Side-chain replacements in a minibinder against an Hsp90 ATPase activator homologue

The target is the Activator of Hsp90 ATPase homologue 1/2-like C-terminal domain-containing protein.

Target sequence: METKDKPTLTVETTVQQPVEKVWELWATPEHITQWNFAHESWQCPAATNDLQRGGRFVWRMEARDGSVGFDYAGTYEQVVPHKSIVLKLDDGRQVRITFDSLGDQTKVTEVFEVEDVNTIELQRNGWQAILDNFKKHAESQK

Starting binder sequence: DKERLLKEAIERLRKKGFTVIEPESPEDYEVEEEILVAVIEMKGREYVLVLDRKTGQIGIVPLDLYRRKKLSPKEAMEESVLIIR

Predicted starting complex, target first:
Amino acid sequence: METKDKPTLTVETTVQQPVEKVWELWATPEHITQWNFAHESWQCPAATNDLQRGGRFVWRMEARDGSVGFDYAGTYEQVVPHKSIVLKLDDGRQVRITFDSLGDQTKVTEVFEVEDVNTIELQRNGWQAILDNFKKHAESQK
Amino acid sequence: DKERLLKEAIERLRKKGFTVIEPESPEDYEVEEEILVAVIEMKGREYVLVLDRKTGQIGIVPLDLYRRKKLSPKEAMEESVLIIR
């Protein structure tokens, strides 16, 4: 449950793949490392993902020039296969991801609590860019 | 004041998962209007932390890059690695 004191942002995309495939590509570490970055100057060189209630994930994010990196990491609070994920990041932010089947397409929506290191616009644009990168990856995987 | 704002910025980085060690060096860094600067350490490497007081945006730049390019605090914000997600 979200409180009214925690502002959130929403990003979304529609992927030309059925929901079961989209879920697989979202959940599989070997795929996550191929899409979980906003720009080619970044990379996701490693990922672990125990996608079940109480499971943990750690998706490593690094600038390609080696200047900085951090773990995008947290614990899953709810997992409804092929429909939704709720997670808590280690920094306390909640993220909710939904997967809406549209037949042979899937609408993916992320609603995430904001952080205070980056401006709102940078956060929205960055999360949207990562989601767009996921779309590109997923559509290449026929 | 400046010291409080810098301590708050460090805490925001710690909340996001960074292990920040604040040096006890003096506050003699050049400060342009609206941007505060401090040297910090994360996992054995030194960085320049810059804080835009108007927007709240935090930037980090490796100290060696800051010195090599002789960046101003404003330029350091522009060179900062954007930590998205």
């Amino acid at each position: 449950m979200e409180t009214k004191d925690k502002p959130t942002l929403t990003v979304e995309t529609t992927v030309q793949q059925p929901v079961e495939k989209v879920w697989e590509l979202w959940a599989t570490p070997e795929h996550i490392t191929q899409w979980n970055f906003a720009h080619e100057s970044w990379q996701c060189p490693a990922a672990t993902n125990d996608l079940q209630r109480g499971g943990r994930f750690v998706w490593r994010m690094e600038a390609r020039d080696g200047s900085v990196g951090f773990d995008y990491a947290g614990t899953y609070e709810q997992v409804v296969p092929h429909k939704s994920i709720v997670l808590k990041l280690d920094d306390g932010r909640q993220v909710r991801i939904t997967f809406d089947s549209l037949g042979d397409q899937t609408k993916v929506t992320e609603v995430f609590e904001v952080e205070d290191v980056n401006t709102i616009e940078l956060q929205r644009n960055g999360w949207q860019a990562i989601l767009d990168n996921f779309k590109k990856h997923a559509e290449s995987q026929k | 004041d400046k010291e409080r704002l810098l301590k708050e910025a460090i805490e925001r980085l710690r909340k996001k998962g960074f292990t920040v060690i604040e040096p006890e060096s003096p506050e003699d860094y050049e400060v342009e209007e609206e941007i505060l600067v401090a040297v910090i350490e994360m996992k054995g490497r030194e960085y320049v932390l810059v804080l835009d007081r108007k927007t709240g945006q935090i930037g980090i730049v490796p100290l060696d890059l800051y010195r090599r390019k002789k960046l101003s605090p404003k330029e350091a914000m522009e060179e900062s690695v954007l930590i998205i997600r």

All structures and outcomes here are computed from predictions of the binding interface, not measured.

The starting binder serves as the template for the first variant, which changes glutamine 57 to methionine. Predicted binding is weaker. Gln57, on the binder's fourth strand, hydrogen bonds to the target's Asn118 and to the backbone of its Val117 and Thr119, while resting against Asn118 and Thr119. The variant cannot be placed reliably on the target, but methionine lacks the amide behind those bonds, which probably explains the loss.

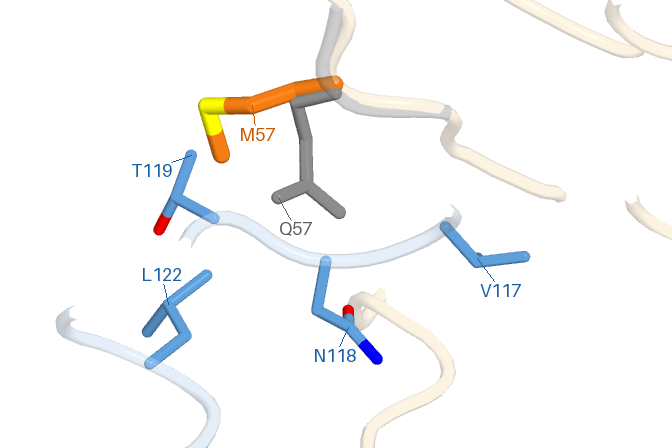
Glutamine 57 (gray) to methionine (orange), overlaid on the template's pose, with target Val117, Asn118, Thr119 and Leu122 in blue. In every panel, a dashed line is a polar contact in that particular model; a bond that most other predictions lack is treated as absent in the text.

Changing arginine 85 to glutamine weakens the modelled interaction. Arg85 ends the binder's C-terminal loop and lies against target Met61, Tyr72, Trp127 and Ile130. It also forms a salt bridge with the target's Glu110, a hydrogen bond with Asn36 and a backbone hydrogen bond with Arg93. The variant's binding mode is uncertain; a shorter, neutral side chain presumably cannot both cover this hydrophobic surface and pair with the acid.

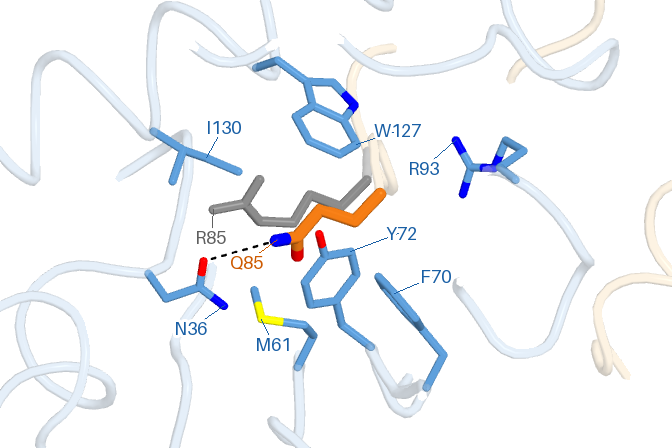
Arginine 85 to glutamine, with target Asn36, Met61, Phe70, Tyr72, Arg93, Trp127 and Ile130.

With glutamine 57 to alanine, predicted binding is weaker than for the template. A methyl group can make none of glutamine's side-chain hydrogen bonds to the target loop from Val117 to Thr119, and no dependable complex emerges. Since long and short nonpolar residues both lose ground, the polar tip appears to matter.

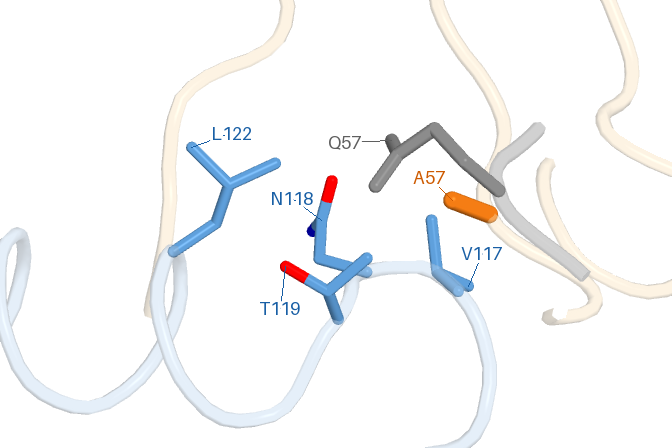
Glutamine 57 to alanine, beside target Val117, Asn118, Thr119 and Leu122.

The replacement of arginine 12 to histidine gives a weaker modelled interaction. From the binder's first helix, Arg12 lies along target Asp116, pairs with its charge and hydrogen bonds to its backbone. Histidine is shorter and mostly neutral, so it may fall short of this loop residue, although the prediction is too uncertain to show its contacts.

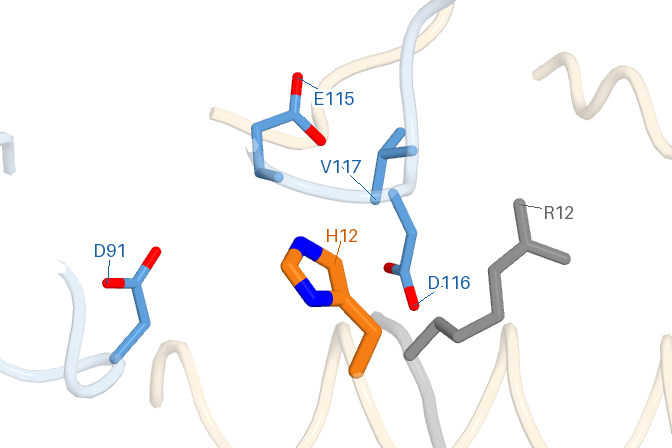
Arginine 12 to histidine, overlaid on the template's pose, with target Asp91, Glu115, Asp116 and Val117.

Predicted binding also weakens on changing arginine 45 to histidine. Arg45 extends from the binder's third strand to hydrogen bond with the backbone of target Gly66. The variant's position is unresolved. An exposed loop backbone suits a long, flexible hydrogen-bond donor, and the compact histidine ring probably cannot span the gap.

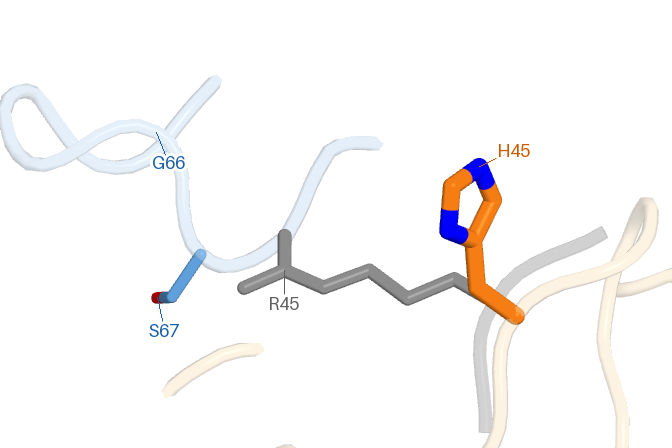
Arginine 45 to histidine, overlaid on the template's pose, with target Gly66 and Ser67.

The next variant takes lysine 16 to asparagine, and the modelled interaction gets weaker. Lys16, in the binder's first helix, forms a salt bridge with target Glu115 and touches Val117, though it sits near the positive charge of target Arg93. Asparagine yields no trustworthy arrangement. Any relief from repulsion seems to be outweighed by the loss of reach and of the salt bridge.

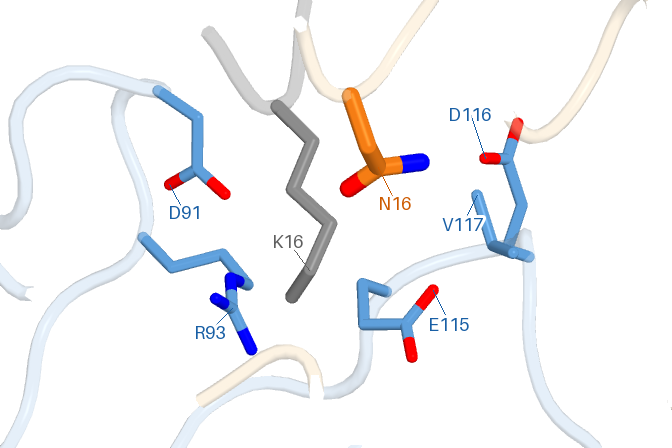
Lysine 16 to asparagine, with target Asp91, Arg93, Glu115, Asp116 and Val117.

Changing lysine 16 to arginine makes predicted binding stronger. Arg16 keeps the salt bridge to target Glu115, now leans on that residue in place of Val117, and adds a salt bridge to target Asp91. The target's Arg93 remains close, and binder Leu82 loses its packing against target Leu122. The longer side chain, with its broad guanidinium group, probably helps by reaching both acids at once. This variant becomes the template.

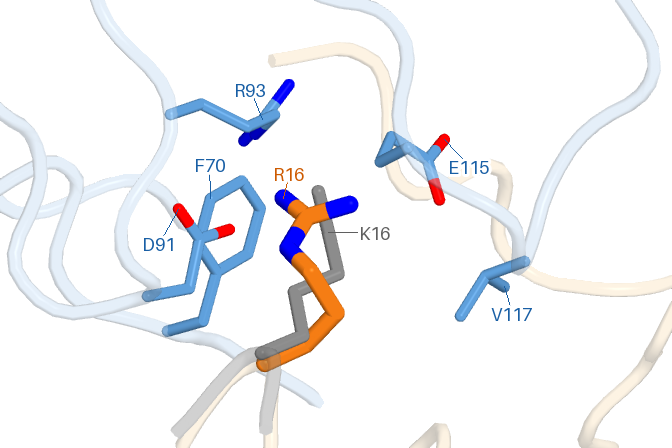
Lysine 16 to arginine, with target Phe70, Asp91, Arg93, Glu115 and Val117.

On this template, isoleucine 84 to threonine makes the modelled interaction much weaker. Ile84, in the binder's C-terminal loop, sits against target Ala38 and against Gly126 in a target helix. Such small residues leave a surface that a nonpolar side chain can approach closely. Threonine keeps the branching but is smaller and carries a hydroxyl, which may suit that surface poorly; its own contacts cannot be assigned reliably.

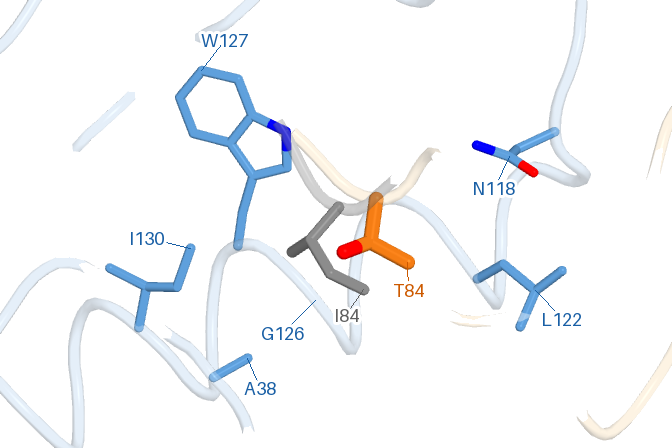
Isoleucine 84 to threonine, with target Ala38, Asn118, Leu122, Gly126, Trp127 and Ile130.

Glutamine 57 to methionine, now in the presence of Arg16, gives much weaker predicted binding. In the template, Gln57 still hydrogen bonds to the target loop from Val117 to Thr119, whereas the methionine variant again has no well-defined placement. The gain at binder position 16 evidently does not make these bonds dispensable.

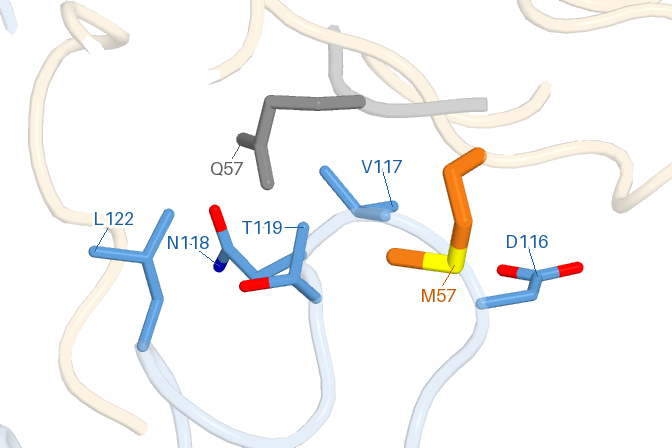
Glutamine 57 to methionine, with target Asp116, Val117, Asn118, Thr119 and Leu122.

When arginine 12 to histidine is repeated on the Arg16 template, the modelled interaction gets much weaker. The replacement removes the side chain that holds target Asp116 through packing, a salt bridge and a bond to its backbone, and leaves the complex uncertain. Arg16, a helical turn away in the binder, apparently cannot stand in for it.

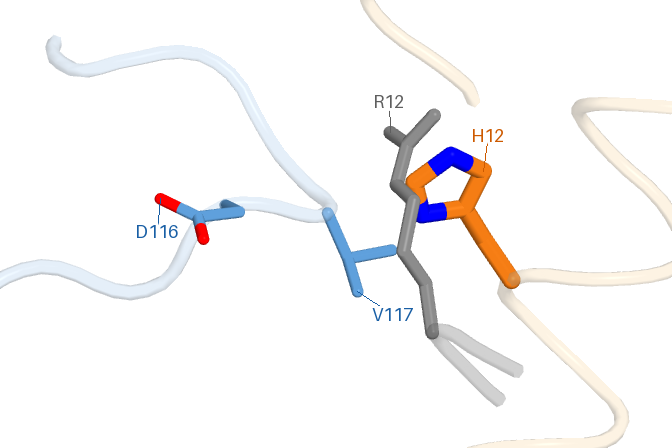
Arginine 12 to histidine, beside target Asp116 and Val117.

Predicted binding is much weaker with glutamine 57 to asparagine. The amide survives, but on a chain shorter by one methylene group, and the variant finds no convincing position on the target. Together with methionine and alanine, this suggests that bonding to the target's Val117 to Thr119 loop takes both the amide and the length to deliver it.

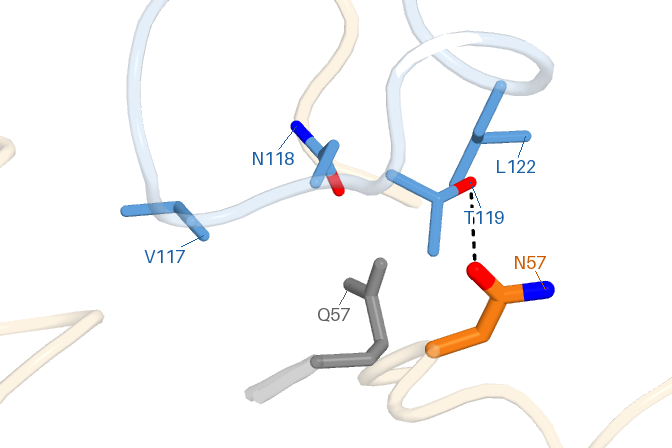
Glutamine 57 to asparagine, with target Val117, Asn118, Thr119 and Leu122.

Changing isoleucine 84 to serine weakens the modelled interaction. Ser84 contacts target Asn118 and Gln123 instead of Ala38 and Gly126. Binder Ile83 gains contact with target Trp42, and binder Arg85 with target Phe70, but binder Gln57 loses its hold on target Asn118 and its bond to the Thr119 backbone. As with threonine, a polar residue seems a poor substitute for the nonpolar contact. The contacts do not explain why serine costs less than threonine.

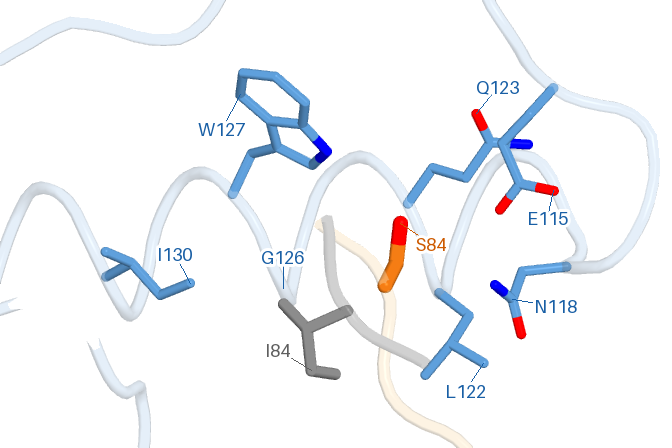
Isoleucine 84 to serine, with target residues including Asn118, Leu122, Gln123 and Gly126.

A variant with isoleucine 58 to phenylalanine shows much weaker predicted binding. Ile58, on the binder's fourth strand, makes a main-chain hydrogen bond with the backbone of target Val117 and nestles against that residue. Phenylalanine could in principle make the same bond, so its bulky ring may be preventing the close approach. With no reliable model of the variant, this remains an inference.

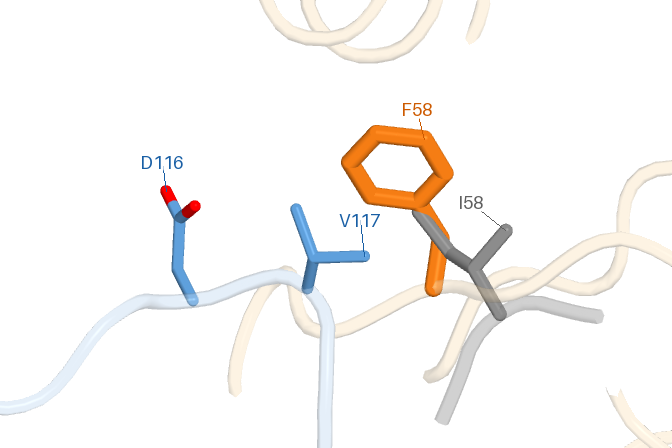
Isoleucine 58 to phenylalanine, beside target Asp116 and Val117.

With valine 81 to isoleucine, the modelled interaction gets much weaker. Val81, in the binder's C-terminal loop, fits against target Trp42 and Val68. Isoleucine is also nonpolar and only one carbon larger, yet the complex is no longer predicted with confidence. A tight fit is a plausible cause, though the contacts alone do not account for so large an effect.

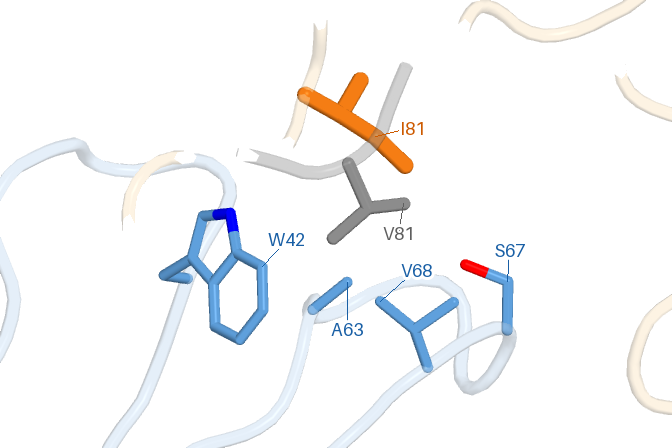
Valine 81 to isoleucine, with target Trp42, Ala63, Ser67 and Val68.

Changing arginine 16 to tyrosine leaves predicted binding about the same. The salt bridges to target Asp91 and Glu115 disappear, but the ring lies against target Asp91, Arg93, Glu115 and Val117, and Tyr16 hydrogen bonds to both the side chain and backbone of target Asp116. Elsewhere, binder Lys15 takes over the Asp116 salt bridge from Arg12, binder Ile83 and Ile84 gain contact with target Trp42 and Phe70 respectively, and binder Gln57 lets go of target Asn118. Gains and losses appear to cancel, suggesting that a large polar side chain can serve here without a charge. The template keeps Arg16.

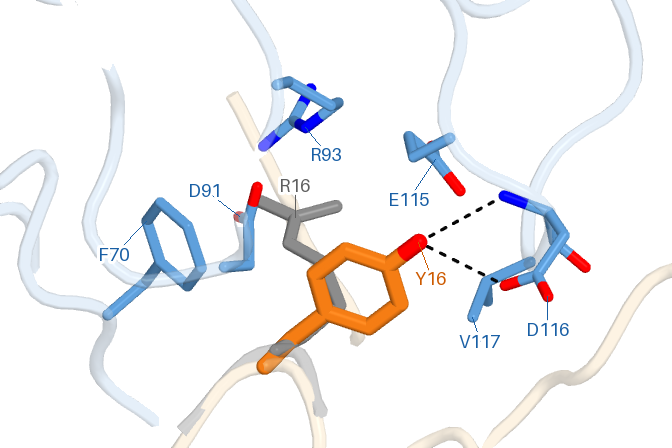
Arginine 16 to tyrosine, with target Phe70, Asp91, Arg93, Glu115, Asp116 and Val117.

The modelled interaction is much weaker for tyrosine 47 to histidine. Tyr47, on the binder's third strand, rests on target Ser67 and hydrogen bonds to its backbone. Histidine can also donate a hydrogen bond, but it probably cannot reach as far as the tyrosine hydroxyl. As at binder position 45, the histidine variant has no clear binding mode.

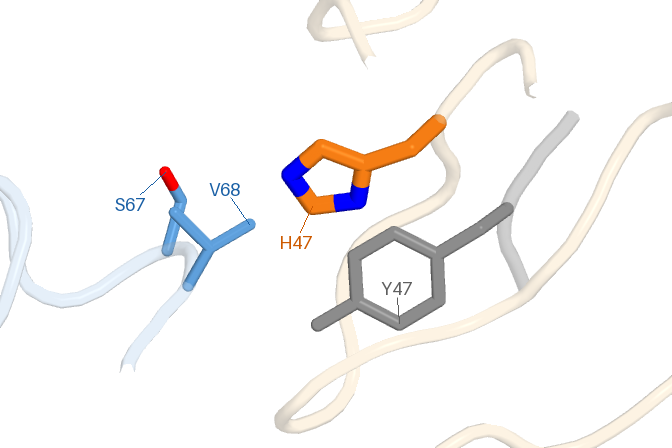
Tyrosine 47 to histidine, beside target Ser67 and Val68.

Changing leucine 82 to phenylalanine makes predicted binding much stronger. In the template, Leu82 of the binder's C-terminal loop only grazes target Trp42 and Leu122, whereas Phe82 settles against Leu122 on a target helix. Its binder neighbours gain contacts too, Ile83 with target Val68 and Ile84 with target Leu122, although binder Arg12 loses its salt bridge to target Asp116. The larger ring probably fills space that leucine leaves open and seats the whole loop more closely. This variant becomes the template.

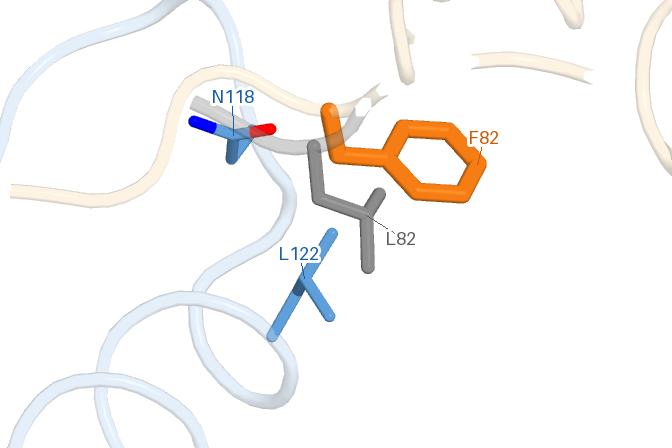
Leucine 82 to phenylalanine, beside target Asn118 and Leu122.

On the template carrying Arg16 and Phe82, lysine 15 to arginine weakens the modelled interaction. Lys15, in the binder's first helix, makes only marginal contact with target Asp91 and Asp116, while Arg15 forms a salt bridge with Asp116. The contacts do not explain the result, which shows that an added charge pair need not improve a prediction. Lys15 is retained.

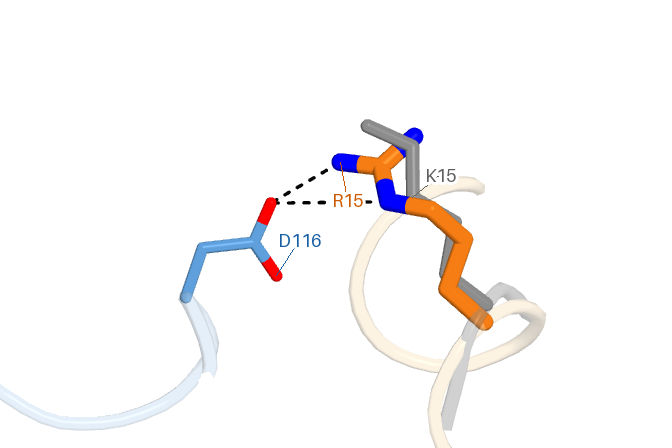
Lysine 15 to arginine, beside target Asp116.

The best design of the series combines lysine 16 to arginine with leucine 82 to phenylalanine. Its predicted binding is much stronger than that of the starting binder, and its interface is modelled with confidence.

Final binder sequence: DKERLLKEAIERLRKRGFTVIEPESPEDYEVEEEILVAVIEMKGREYVLVLDRKTGQIGIVPLDLYRRKKLSPKEAMEESVFIIR

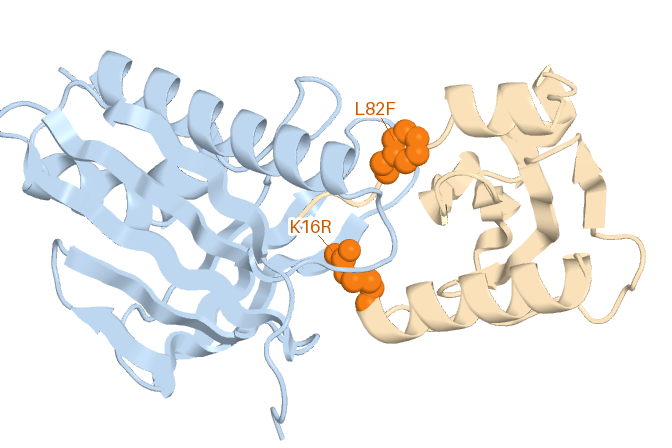
The whole final complex, with the target in pale blue, the binder in pale orange and the replaced side chains, Arg16 and Phe82, as orange spheres.

Against this target, the predictions favor a binder whose C-terminal loop presents well-fitted hydrophobic side chains. Val81 meets target Trp42 and Val68, the aromatic Phe82 meets target Leu122, Ile83 covers target Trp42, Val68 and Phe70, and Ile84 lies on target Leu122 and Gly126. Arg85 completes the loop, laying its long side chain against the target's aromatic and aliphatic residues and pairing with target Glu110.

Along the target's loops, the predictions favor polar side chains with enough reach. Binder Gln57 bonds to target Asn118 and Thr119, beside Ile58 on target Val117, while binder Arg45 and Tyr47 bond to the backbone of target Gly66 and Ser67. Binder Arg12 holds the backbone of target Asp116, and its salt bridge appears expendable. Binder position 16 suits a large residue spanning target Asp91 and Glu115, with arginine and tyrosine performing about equally.

The predictions disfavor shortening these polar side chains, removing the amide at position 57, placing a small polar residue at 84, enlarging Ile58 or Val81, and putting arginine at 15. Added bulk is favored selectively, as at position 82, where the smaller residue scarcely reaches the target.